# Working through changes in an 86-residue minibinder against a MarR family regulator

The target is a MarR family winged helix-turn-helix transcriptional regulator from *Clostridium* sp.

Target sequence: MDNTLIDISENLFSLIIRIHRTTFSQDELVKCMPLPPSHVKVIFYLVHHGQEATVSKIAESLRISKPNMTPIIDNLISEGLVERLQDPKDRRKILIKLTT

Starting binder sequence: SAIFRFFGKSPHPKLGRQMQVAGKIMDYVAKNLSKEDRKRVLNSLKAIGRNARSAEEIIEGLLSVVKKFMPGDPDLIEEFERVFMN

Here is the predicted structure of the unmutated complex.
Amino acid sequence: MDNTLIDISENLFSLIIRIHRTTFSQDELVKCMPLPPSHVKVIFYLVHHGQEATVSKIAESLRISKPNMTPIIDNLISEGLVERLQDPKDRRKILIKLTT
Amino acid sequence: SAIFRFFGKSPHPKLGRQMQVAGKIMDYVAKNLSKEDRKRVLNSLKAIGRNARSAEEIIEGLLSVVKKFMPGDPDLIEEFERVFMN
């Protein structure tokens, strides 16, 4: 897997968001997306944190309860934006990863 | 990749089209650039992030990257100009 492509994607995305931040706040940009703000915030989190994280880390950072995370993740999977992976070192941990 | 397709659906002025162009840039990078040139693209993007003080400077920096590393796709360069520079 070529981590350079992931890093290019993250940097390019962030630069485009910055182009618009002179006119719109992040909250305004989030509200313009075709998903609820909480769903978009999960995507922003993953882009800025290596494109994968545990459900617990995302929930903690965004201050969303774990029960509320499940329908958000399910919806993002149905949109083809993320996938669930089991942590190979701890099968109790579920990793959420941005799709390619 | 998937993020550019998703955000490319945004009805927000210019954002959707810009994300669509970014997706094409990523496709070009993945298909056509050597590992060494991918690192050069990444370093150029990071330099833009550190040095640019305005949206215009970001756009000019991105155009420079596209022209330098993607001369084999003049339609992509033209689309970038149309979408980002007007």

All structures here are computed, and each change in binding is a structure prediction model's judgement of the interface, not a laboratory measurement.

## 1. R38S/K39R/A55N

This candidate, compared with the starting design as parent sequence, leaves predicted binding essentially unchanged, so the parent stays. In binder helix 3, R38 forms a salt bridge with the target's D2 and touches L5; S38 only grazes T4 and I8, while R39 takes over the D2 salt bridge. In helix 4, N55 keeps A55's contact with the target's I19 and adds a side-chain hydrogen bond to its backbone. Binder F4 loses S9 and L12. Keeping a positive charge near D2 may help explain the tie.

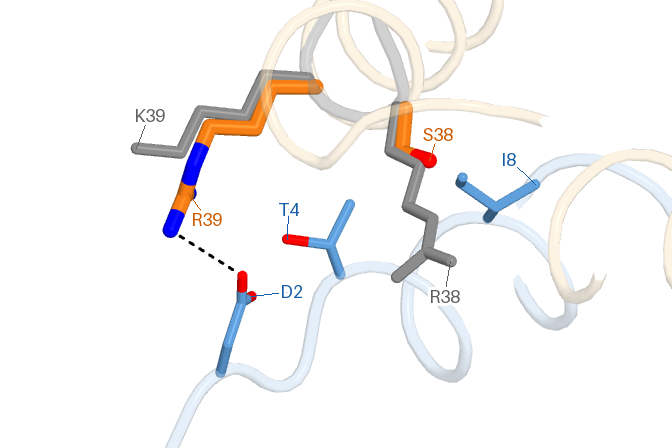
Close-up of R38S and K39R, with the old side chains gray, the new ones orange and target residues D2, T4 and I8 blue. Each close-up shows one of several predicted models, with close polar atoms joined by dashes; only those that persist from model to model count as bonds in the text.

## 2. S1I/K46A/I58V

Against the same parent sequence, this candidate is predicted to diminish binding and is dropped. I1, in the N-terminal loop, still sits against the target's T100, and A46 in helix 3 grazes N11 just as K46 did. The clearer difference is in helix 4, where I58 reaches L15, R18 and I19 but V58 misses R18. Valine's smaller side chain may contribute, though the three changes aren't separated.

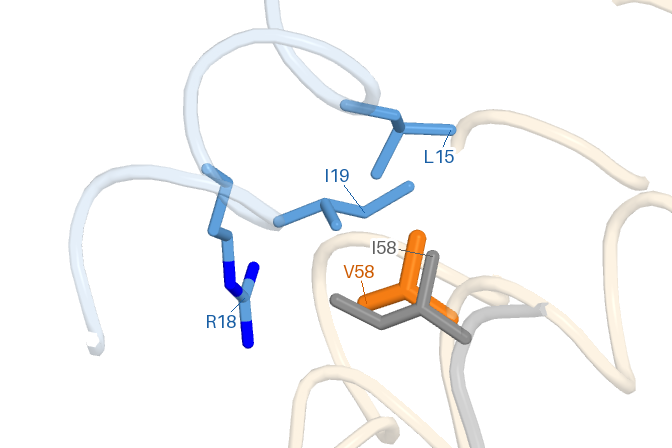
Close-up of I58V beside target residues L15, R18 and I19.

## 3. P11K/H12N

Predicted binding is improved, and this candidate becomes the parent sequence. Both positions lie in the loop between binder helices 1 and 2. P11 only brushes the target's C32, whereas K11 rests against it and forms a backbone-to-backbone hydrogen bond with it. N12 keeps H12's contact with C32 but gives up F24. Nearby, binder K14 gains contact with H20. Proline's backbone is more limited in hydrogen bonding than lysine's, which could account for part of the gain.

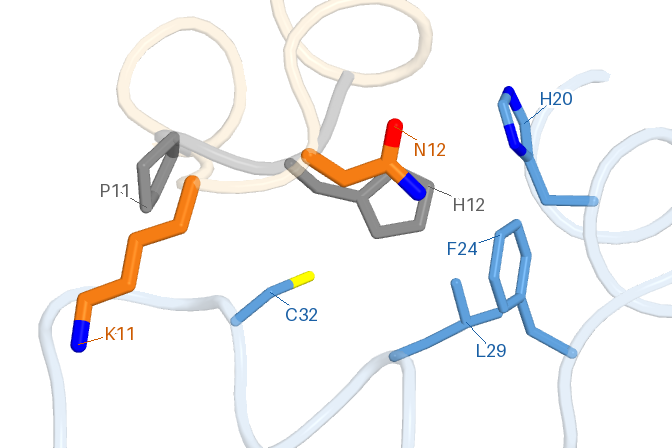
Close-up of P11K and H12N with target residues H20, F24, L29 and C32.

## 4. F4I/K9L

This candidate scores far below the parent sequence, which stays in place. F4, in binder helix 1, sits against the target's S9, L12 and F13; I4 keeps only F13. L9 grazes P34 much as K9 did, while the unchanged F6 loses P34. Isoleucine is smaller and lacks an aromatic ring, so poorer coverage by residue 4 is a plausible reason, with K9L as a possible contributor.

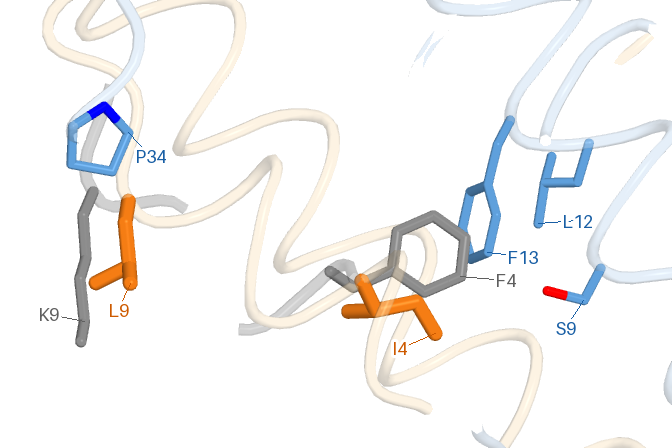
Close-up of F4I and K9L with target residues S9, L12, F13 and P34.

## 5. S10N/L45F

Binding is predicted to be reduced, and the parent sequence is kept. In the loop, S10's side chain hydrogen-bonds to the backbone of the target's C32 and S10 also touches M33; N10 merely rests against C32. In helix 3, F45 retains I8, L12 and L15 but loses N11. The lost hydrogen bond may matter, but L45F could share the blame.

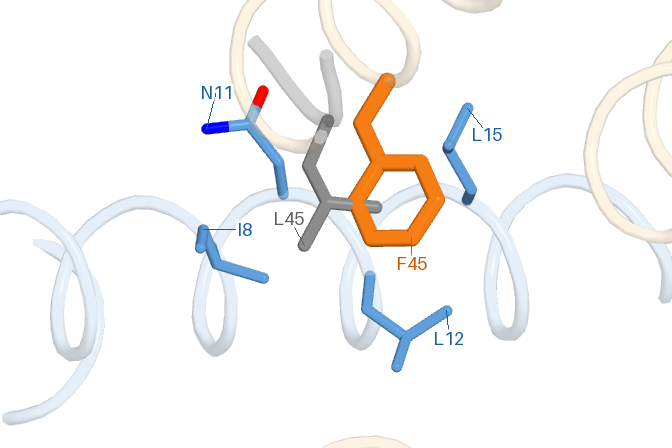
Close-up of L45F with target residues I8, N11, L12 and L15.

## 6. F4I/K39E

With F4I now paired with K39E, the candidate again scores below the parent sequence and isn't carried forward. This time I4 holds on to the target's S9 and F13 and loses L12. E39 grazes T4, as K39 does. Elsewhere, binder S1 gains a hydrogen bond to S9 and F7 loses I43. The smaller, non-aromatic side chain at position 4 is again a reasonable suspect, although K39E also reverses a charge.

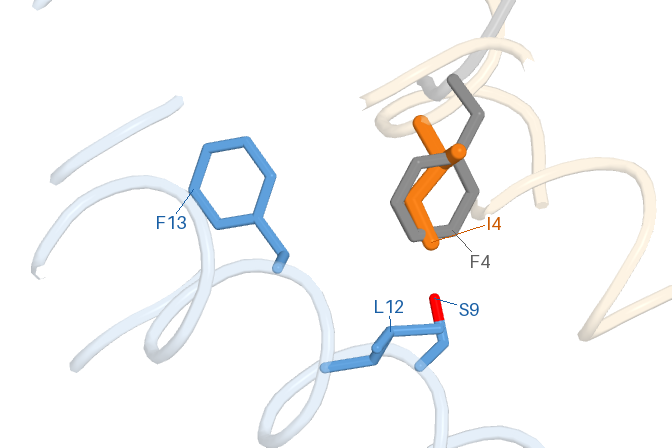
Close-up of F4I with target residues S9, L12 and F13.

## 7. K14N/M26Q

Here predicted binding is about level with the parent sequence, which therefore remains. Both changes are in binder helix 2. N14 only skims the target's H20, where K14 makes firmer contact. M26 lies against L5, I8, S9 and L12; Q26 keeps S9, hydrogen-bonds to it, and adds a side-chain hydrogen bond to L5's backbone. Binder L62 loses L12. The polar contacts may offset the lost hydrophobic ones.

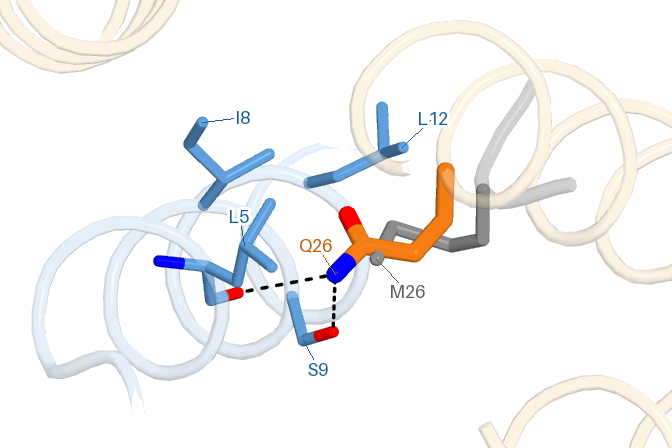
Close-up of M26Q with target residues L5, I8, S9 and L12.

## 8. F6T/E78R

The candidate scores above the parent sequence and replaces it. F6, in helix 1, touches the target's M33, P34, L35 and L81; T6 keeps just L35 and L81. Position 78, in helix 5, has no steady target contact before or after. Around them, binder F7 gains L35 and L15 gains M33, while S10 loses M33 and L45 loses L12. The contacts don't clearly explain this gain, and the two changes aren't separated.

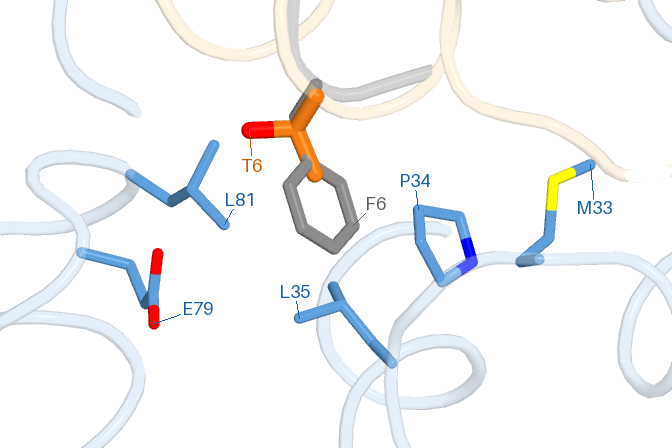
Close-up of F6T with target residues M33, P34, L35, E79 and L81.

## 9. L15F/V41I/L42F

Predicted binding is reduced, so the parent sequence stays. In helix 2, F15 keeps L15's contacts with the target's H20 and M33 and adds I16 and I17, yet K14 loses H20. In helix 3, I41 still meets I8, while F42 keeps D7 but exchanges I8 for N11. Trading a hydrophobic neighbor for a polar one at position 42 may hurt; the extra contacts at 15 evidently don't compensate.

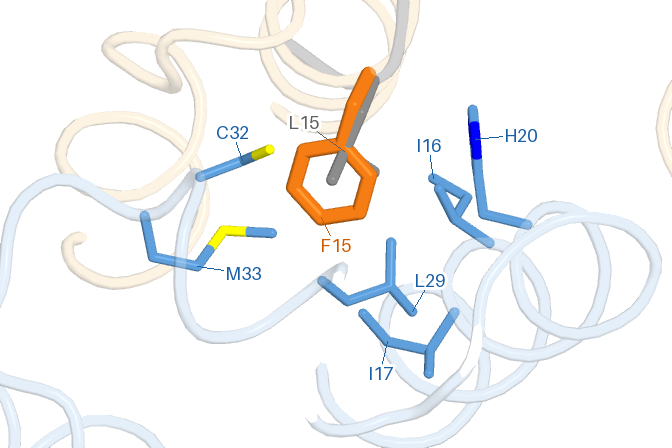
Close-up of L15F with target residues I16, I17, H20, L29, C32 and M33.

## 10. A30E/K39R

This candidate is predicted to bind about as well as the parent sequence, which is retained. E30, near the end of helix 2, touches the target's L5 just as A30 does. R39, at the start of helix 3, grazes T4 like K39. With no contact gained or lost, the flat result is unsurprising.

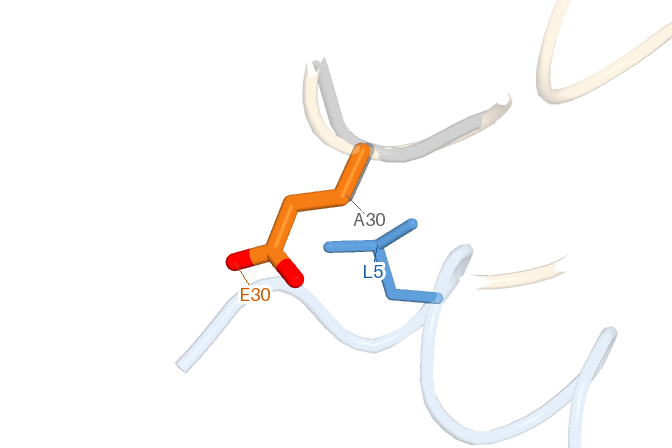
Close-up of A30E with target residue L5.

## 11. M19R/A30N

Predicted binding falls sharply, and the candidate is set aside. M19, in the middle of helix 2, rests on the target's F13, I16 and I17; R19 keeps only F13. N30 still touches L5. Binder F4 loses S9 and L12 and T6 loses L35, despite new contacts from A22, V29 and L45. A charged side chain suits this hydrophobic patch poorly, which probably contributes, though A30N came along too.

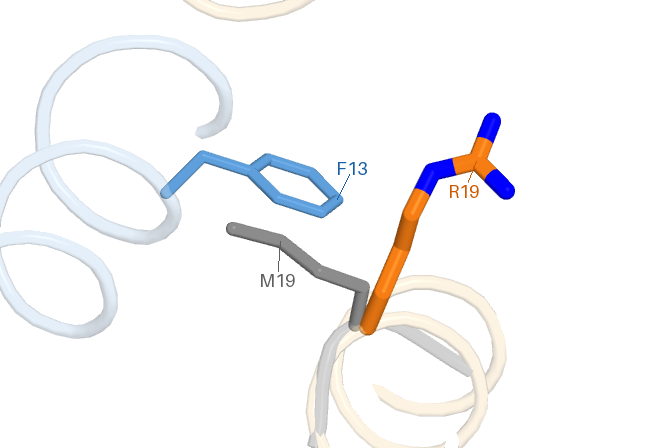
Close-up of M19R with target residue F13, the old binder laid onto the new pose.

## 12. N12G/L15E/K46W

This one is predicted to diminish binding greatly, leaving the parent sequence in place. G12 loses N12's contact with the target's C32. E15 still meets H20 but not M33, and W46 has no steady contact, where K46 grazed N11. Binder S10 also loses its hydrogen bond to C32's backbone, F7 loses L35 and K9 loses P34. A negative charge replacing a hydrophobic side chain beside M33 may be one cause among the three changes.

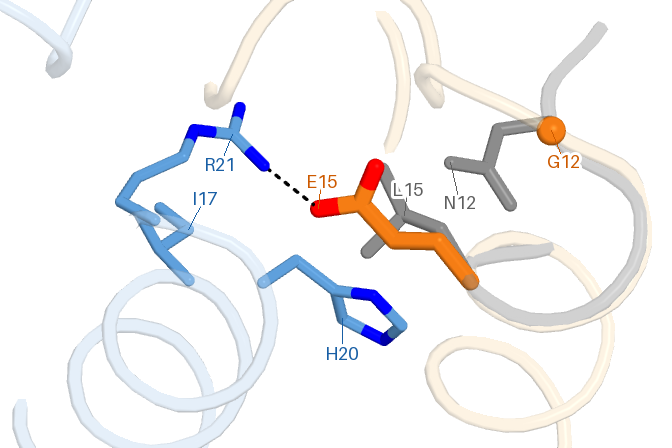
Close-up of N12G and L15E with target residues I17, H20 and R21, the old binder laid onto the new pose.

## 13. S10I/Q18Y/L42V

The candidate scores far below the parent sequence and goes no further. I10 touches the target's L35 but can't make S10's side-chain hydrogen bond to C32's backbone. Y18, in helix 2, gives up Q18's hydrogen bond to H20 for contacts with H20, I16 and I19. V42 keeps D7 and I8. Nearby, T6 loses L35, F7 loses M33 and K9 loses P34. Lost polar contacts could explain part of the drop.

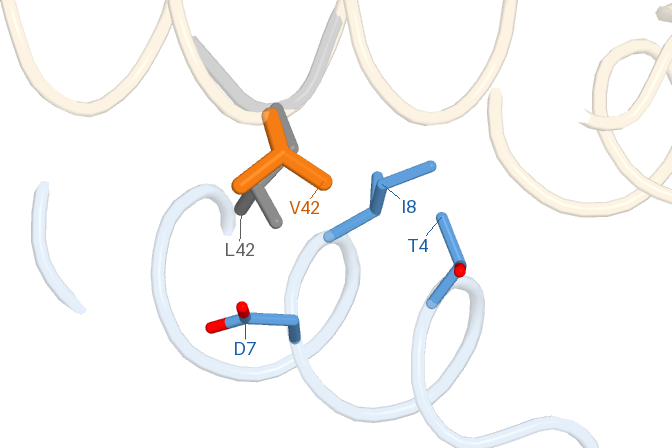
Close-up of L42V with target residues T4, D7 and I8, the old binder laid onto the new pose.

## 14. F7L/L15E/G49V

Predicted binding is again much reduced, and the parent sequence holds. F7, in helix 1, reaches the target's F13, M33, L35, V40 and I43; L7 retains only F13 and M33. E15 keeps H20 and loses M33. In helix 3, V49 gains L15 while preserving G49's backbone hydrogen bond to R18, but binder L45 loses L15. Leucine's smaller, non-aromatic side chain likely fills less of the space F7 occupies.

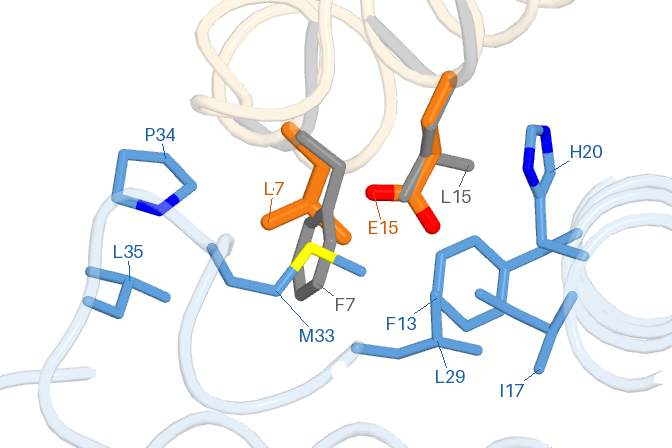
Close-up of F7L and L15E with target residues F13, I17, H20, L29, M33, P34 and L35.

## 15. A30E/L62Y/L63A

This candidate is predicted to boost binding and becomes the new parent sequence. L62, in helix 4, touches only the target's L12; Y62 touches L12, L15 and I16, and its side chain hydrogen-bonds to L12's backbone. E30 keeps A30's contact with L5, and position 63 has no steady contact either way. Tyrosine can combine an aromatic surface with a polar group, a likely advantage here, though the three changes arrive together.

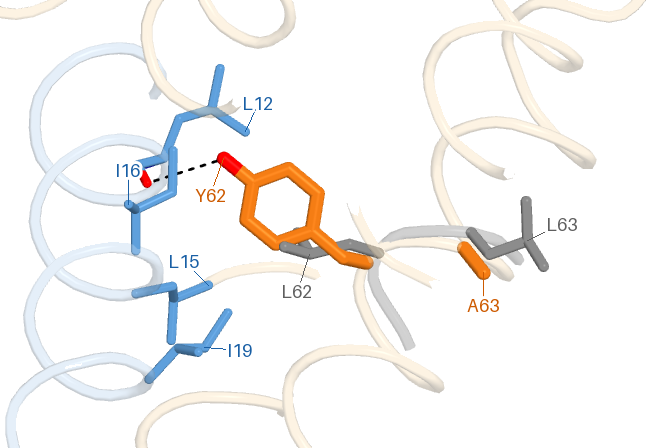
Close-up of L62Y and L63A with target residues L12, L15, I16 and I19.

## 16. F4V/F7L

Measured against the new parent sequence, this candidate scores far lower and is dropped. V4 has no steady contact, where F4 meets the target's S9, L12 and F13. L7 keeps M33 but loses F13, L35 and I43, and binder I3 loses F13 as well. Shrinking two aromatic residues on the same helix probably uncovers much of this hydrophobic surface.

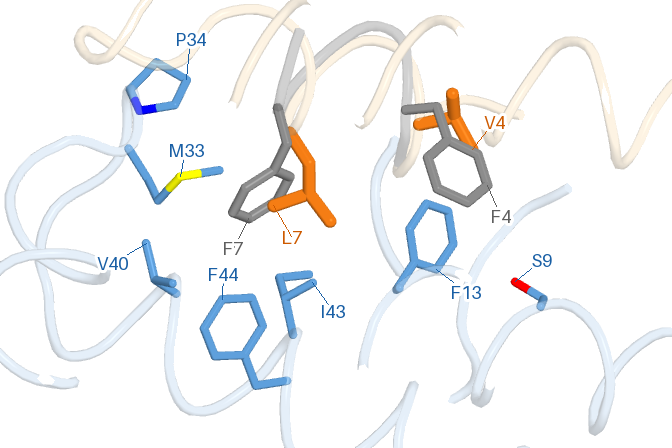
Close-up of F4V and F7L with target residues S9, F13, M33, P34, V40, I43 and F44.

## 17. F4S/K14E

A large predicted loss of binding follows, so the parent sequence is unchanged. S4 makes none of F4's contacts with the target's S9, L12 and F13. E14 still touches H20. Binder T6 loses L35 and L81 and F7 loses F13, while A2, I3 and R5 pick up new contacts. Serine is small and polar, a poor replacement for phenylalanine against hydrophobic neighbors, though K14E may add to the loss.

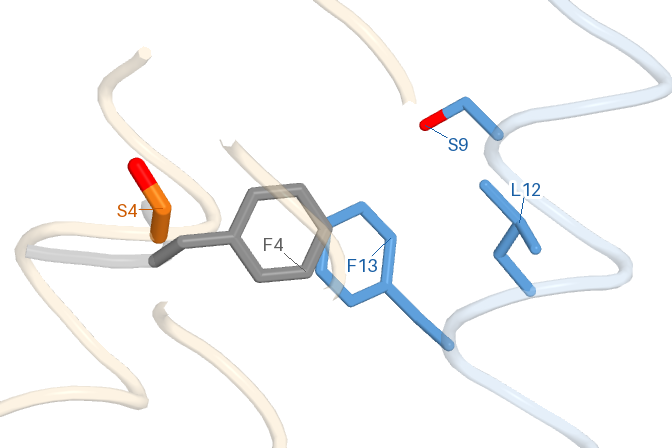
Close-up of F4S with target residues S9, L12 and F13.

## 18. Q18Y/R38I/V41I

Binding is predicted to be weaker than the parent sequence's, and the candidate isn't kept. I38 touches the target's T4 and L5 but loses R38's salt bridge with D2. Y18 gains I19 and keeps I16 and H20, without Q18's hydrogen bond to H20. I41 still meets I8. Unlike the first candidate, this one has no arginine at 39 to replace the lost charge, which may matter.

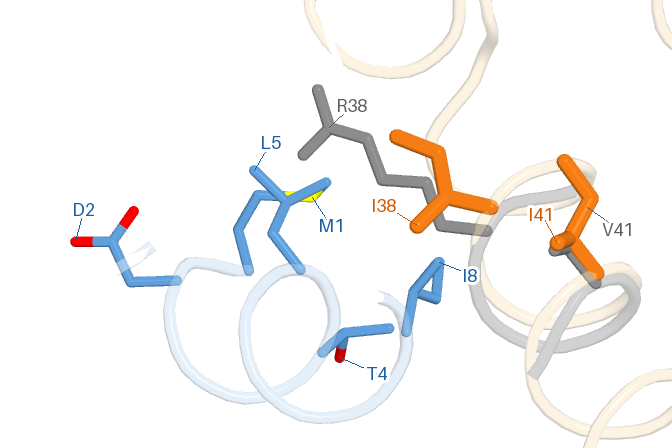
Close-up of R38I and V41I with target residues M1, D2, T4, L5 and I8.

## 19. I25V/L45F/I58D

This candidate also scores below the parent sequence, which stands. V25, in helix 2, only skims the target's L12, where I25 sits firmly. F45 keeps I8, N11 and L12. D58 gains a salt bridge with R18 and keeps L15 and I19, but the backbone hydrogen bonds from binder G49 and A52 to R18 disappear. The new charge pair may not repay those losses.

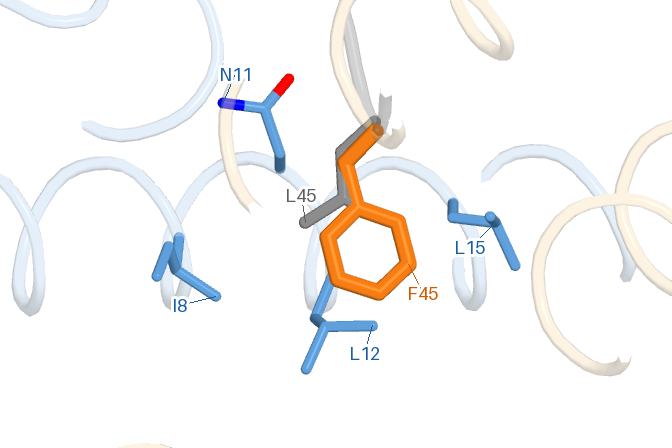
Close-up of L45F with target residues I8, N11, L12 and L15.

## The final design

The best design overall is the candidate from trial 15, which carries P11K/H12N, F6T/E78R and A30E/L62Y/L63A. It is predicted to bind far better than the starting design.

Final binder sequence: SAIFRTFGKSKNPKLGRQMQVAGKIMDYVEKNLSKEDRKRVLNSLKAIGRNARSAEEIIEGYASVVKKFMPGDPDLIREFERVFMN

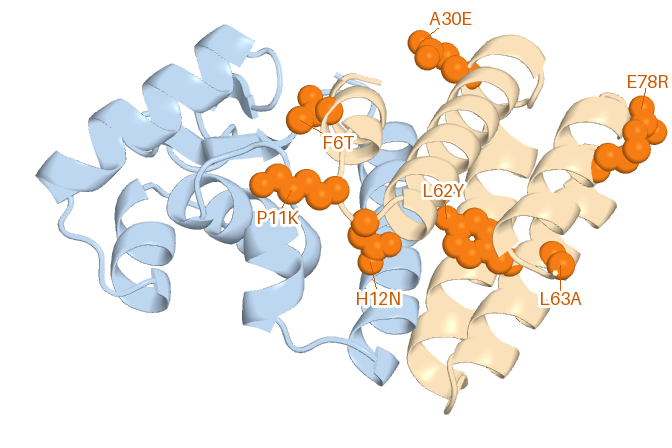
The whole final complex, with the target pale blue, the binder pale orange and the side chains that differ from the start shown as orange spheres.

## What this target wants from a binder

The predictions favor large aromatic side chains at binder positions 4 and 7, set against a hydrophobic surface that includes the target's L12, F13, M33, L35 and I43. Isoleucine, valine and serine at 4, and leucine at 7, all appear in weaker candidates, always alongside other changes. Position 6 is different: threonine is accepted there, in a pair that improves the prediction.

Along helix 2, hydrophobic side chains look best at 15 and 19. Glutamate at 15 and arginine at 19 occur only in candidates with large losses, and phenylalanine at 15 brings no benefit in its one trial. Glutamine at 18 seems preferable to tyrosine, though Q18Y was never tried alone. Position 26 is more forgiving, since glutamine replaces methionine without a net change, and position 30 tolerates glutamate.

The loop should keep its polar link to C32, with serine at 10, lysine at 11 and asparagine at 12. A positive charge near D2 is sensible, and it may come from position 38 or 39. On helix 3, leucine remains the safer choice at 42 and 45. On helix 4, isoleucine at 58 and tyrosine at 62 are favored, the latter joining hydrophobic contact to a hydrogen bond.

What to avoid is shrinking the helix 1 aromatics, placing charge in the hydrophobic center, or judging a change by its number of contacts alone. Because every candidate combines changes, these remain predicted tendencies, not isolated effects.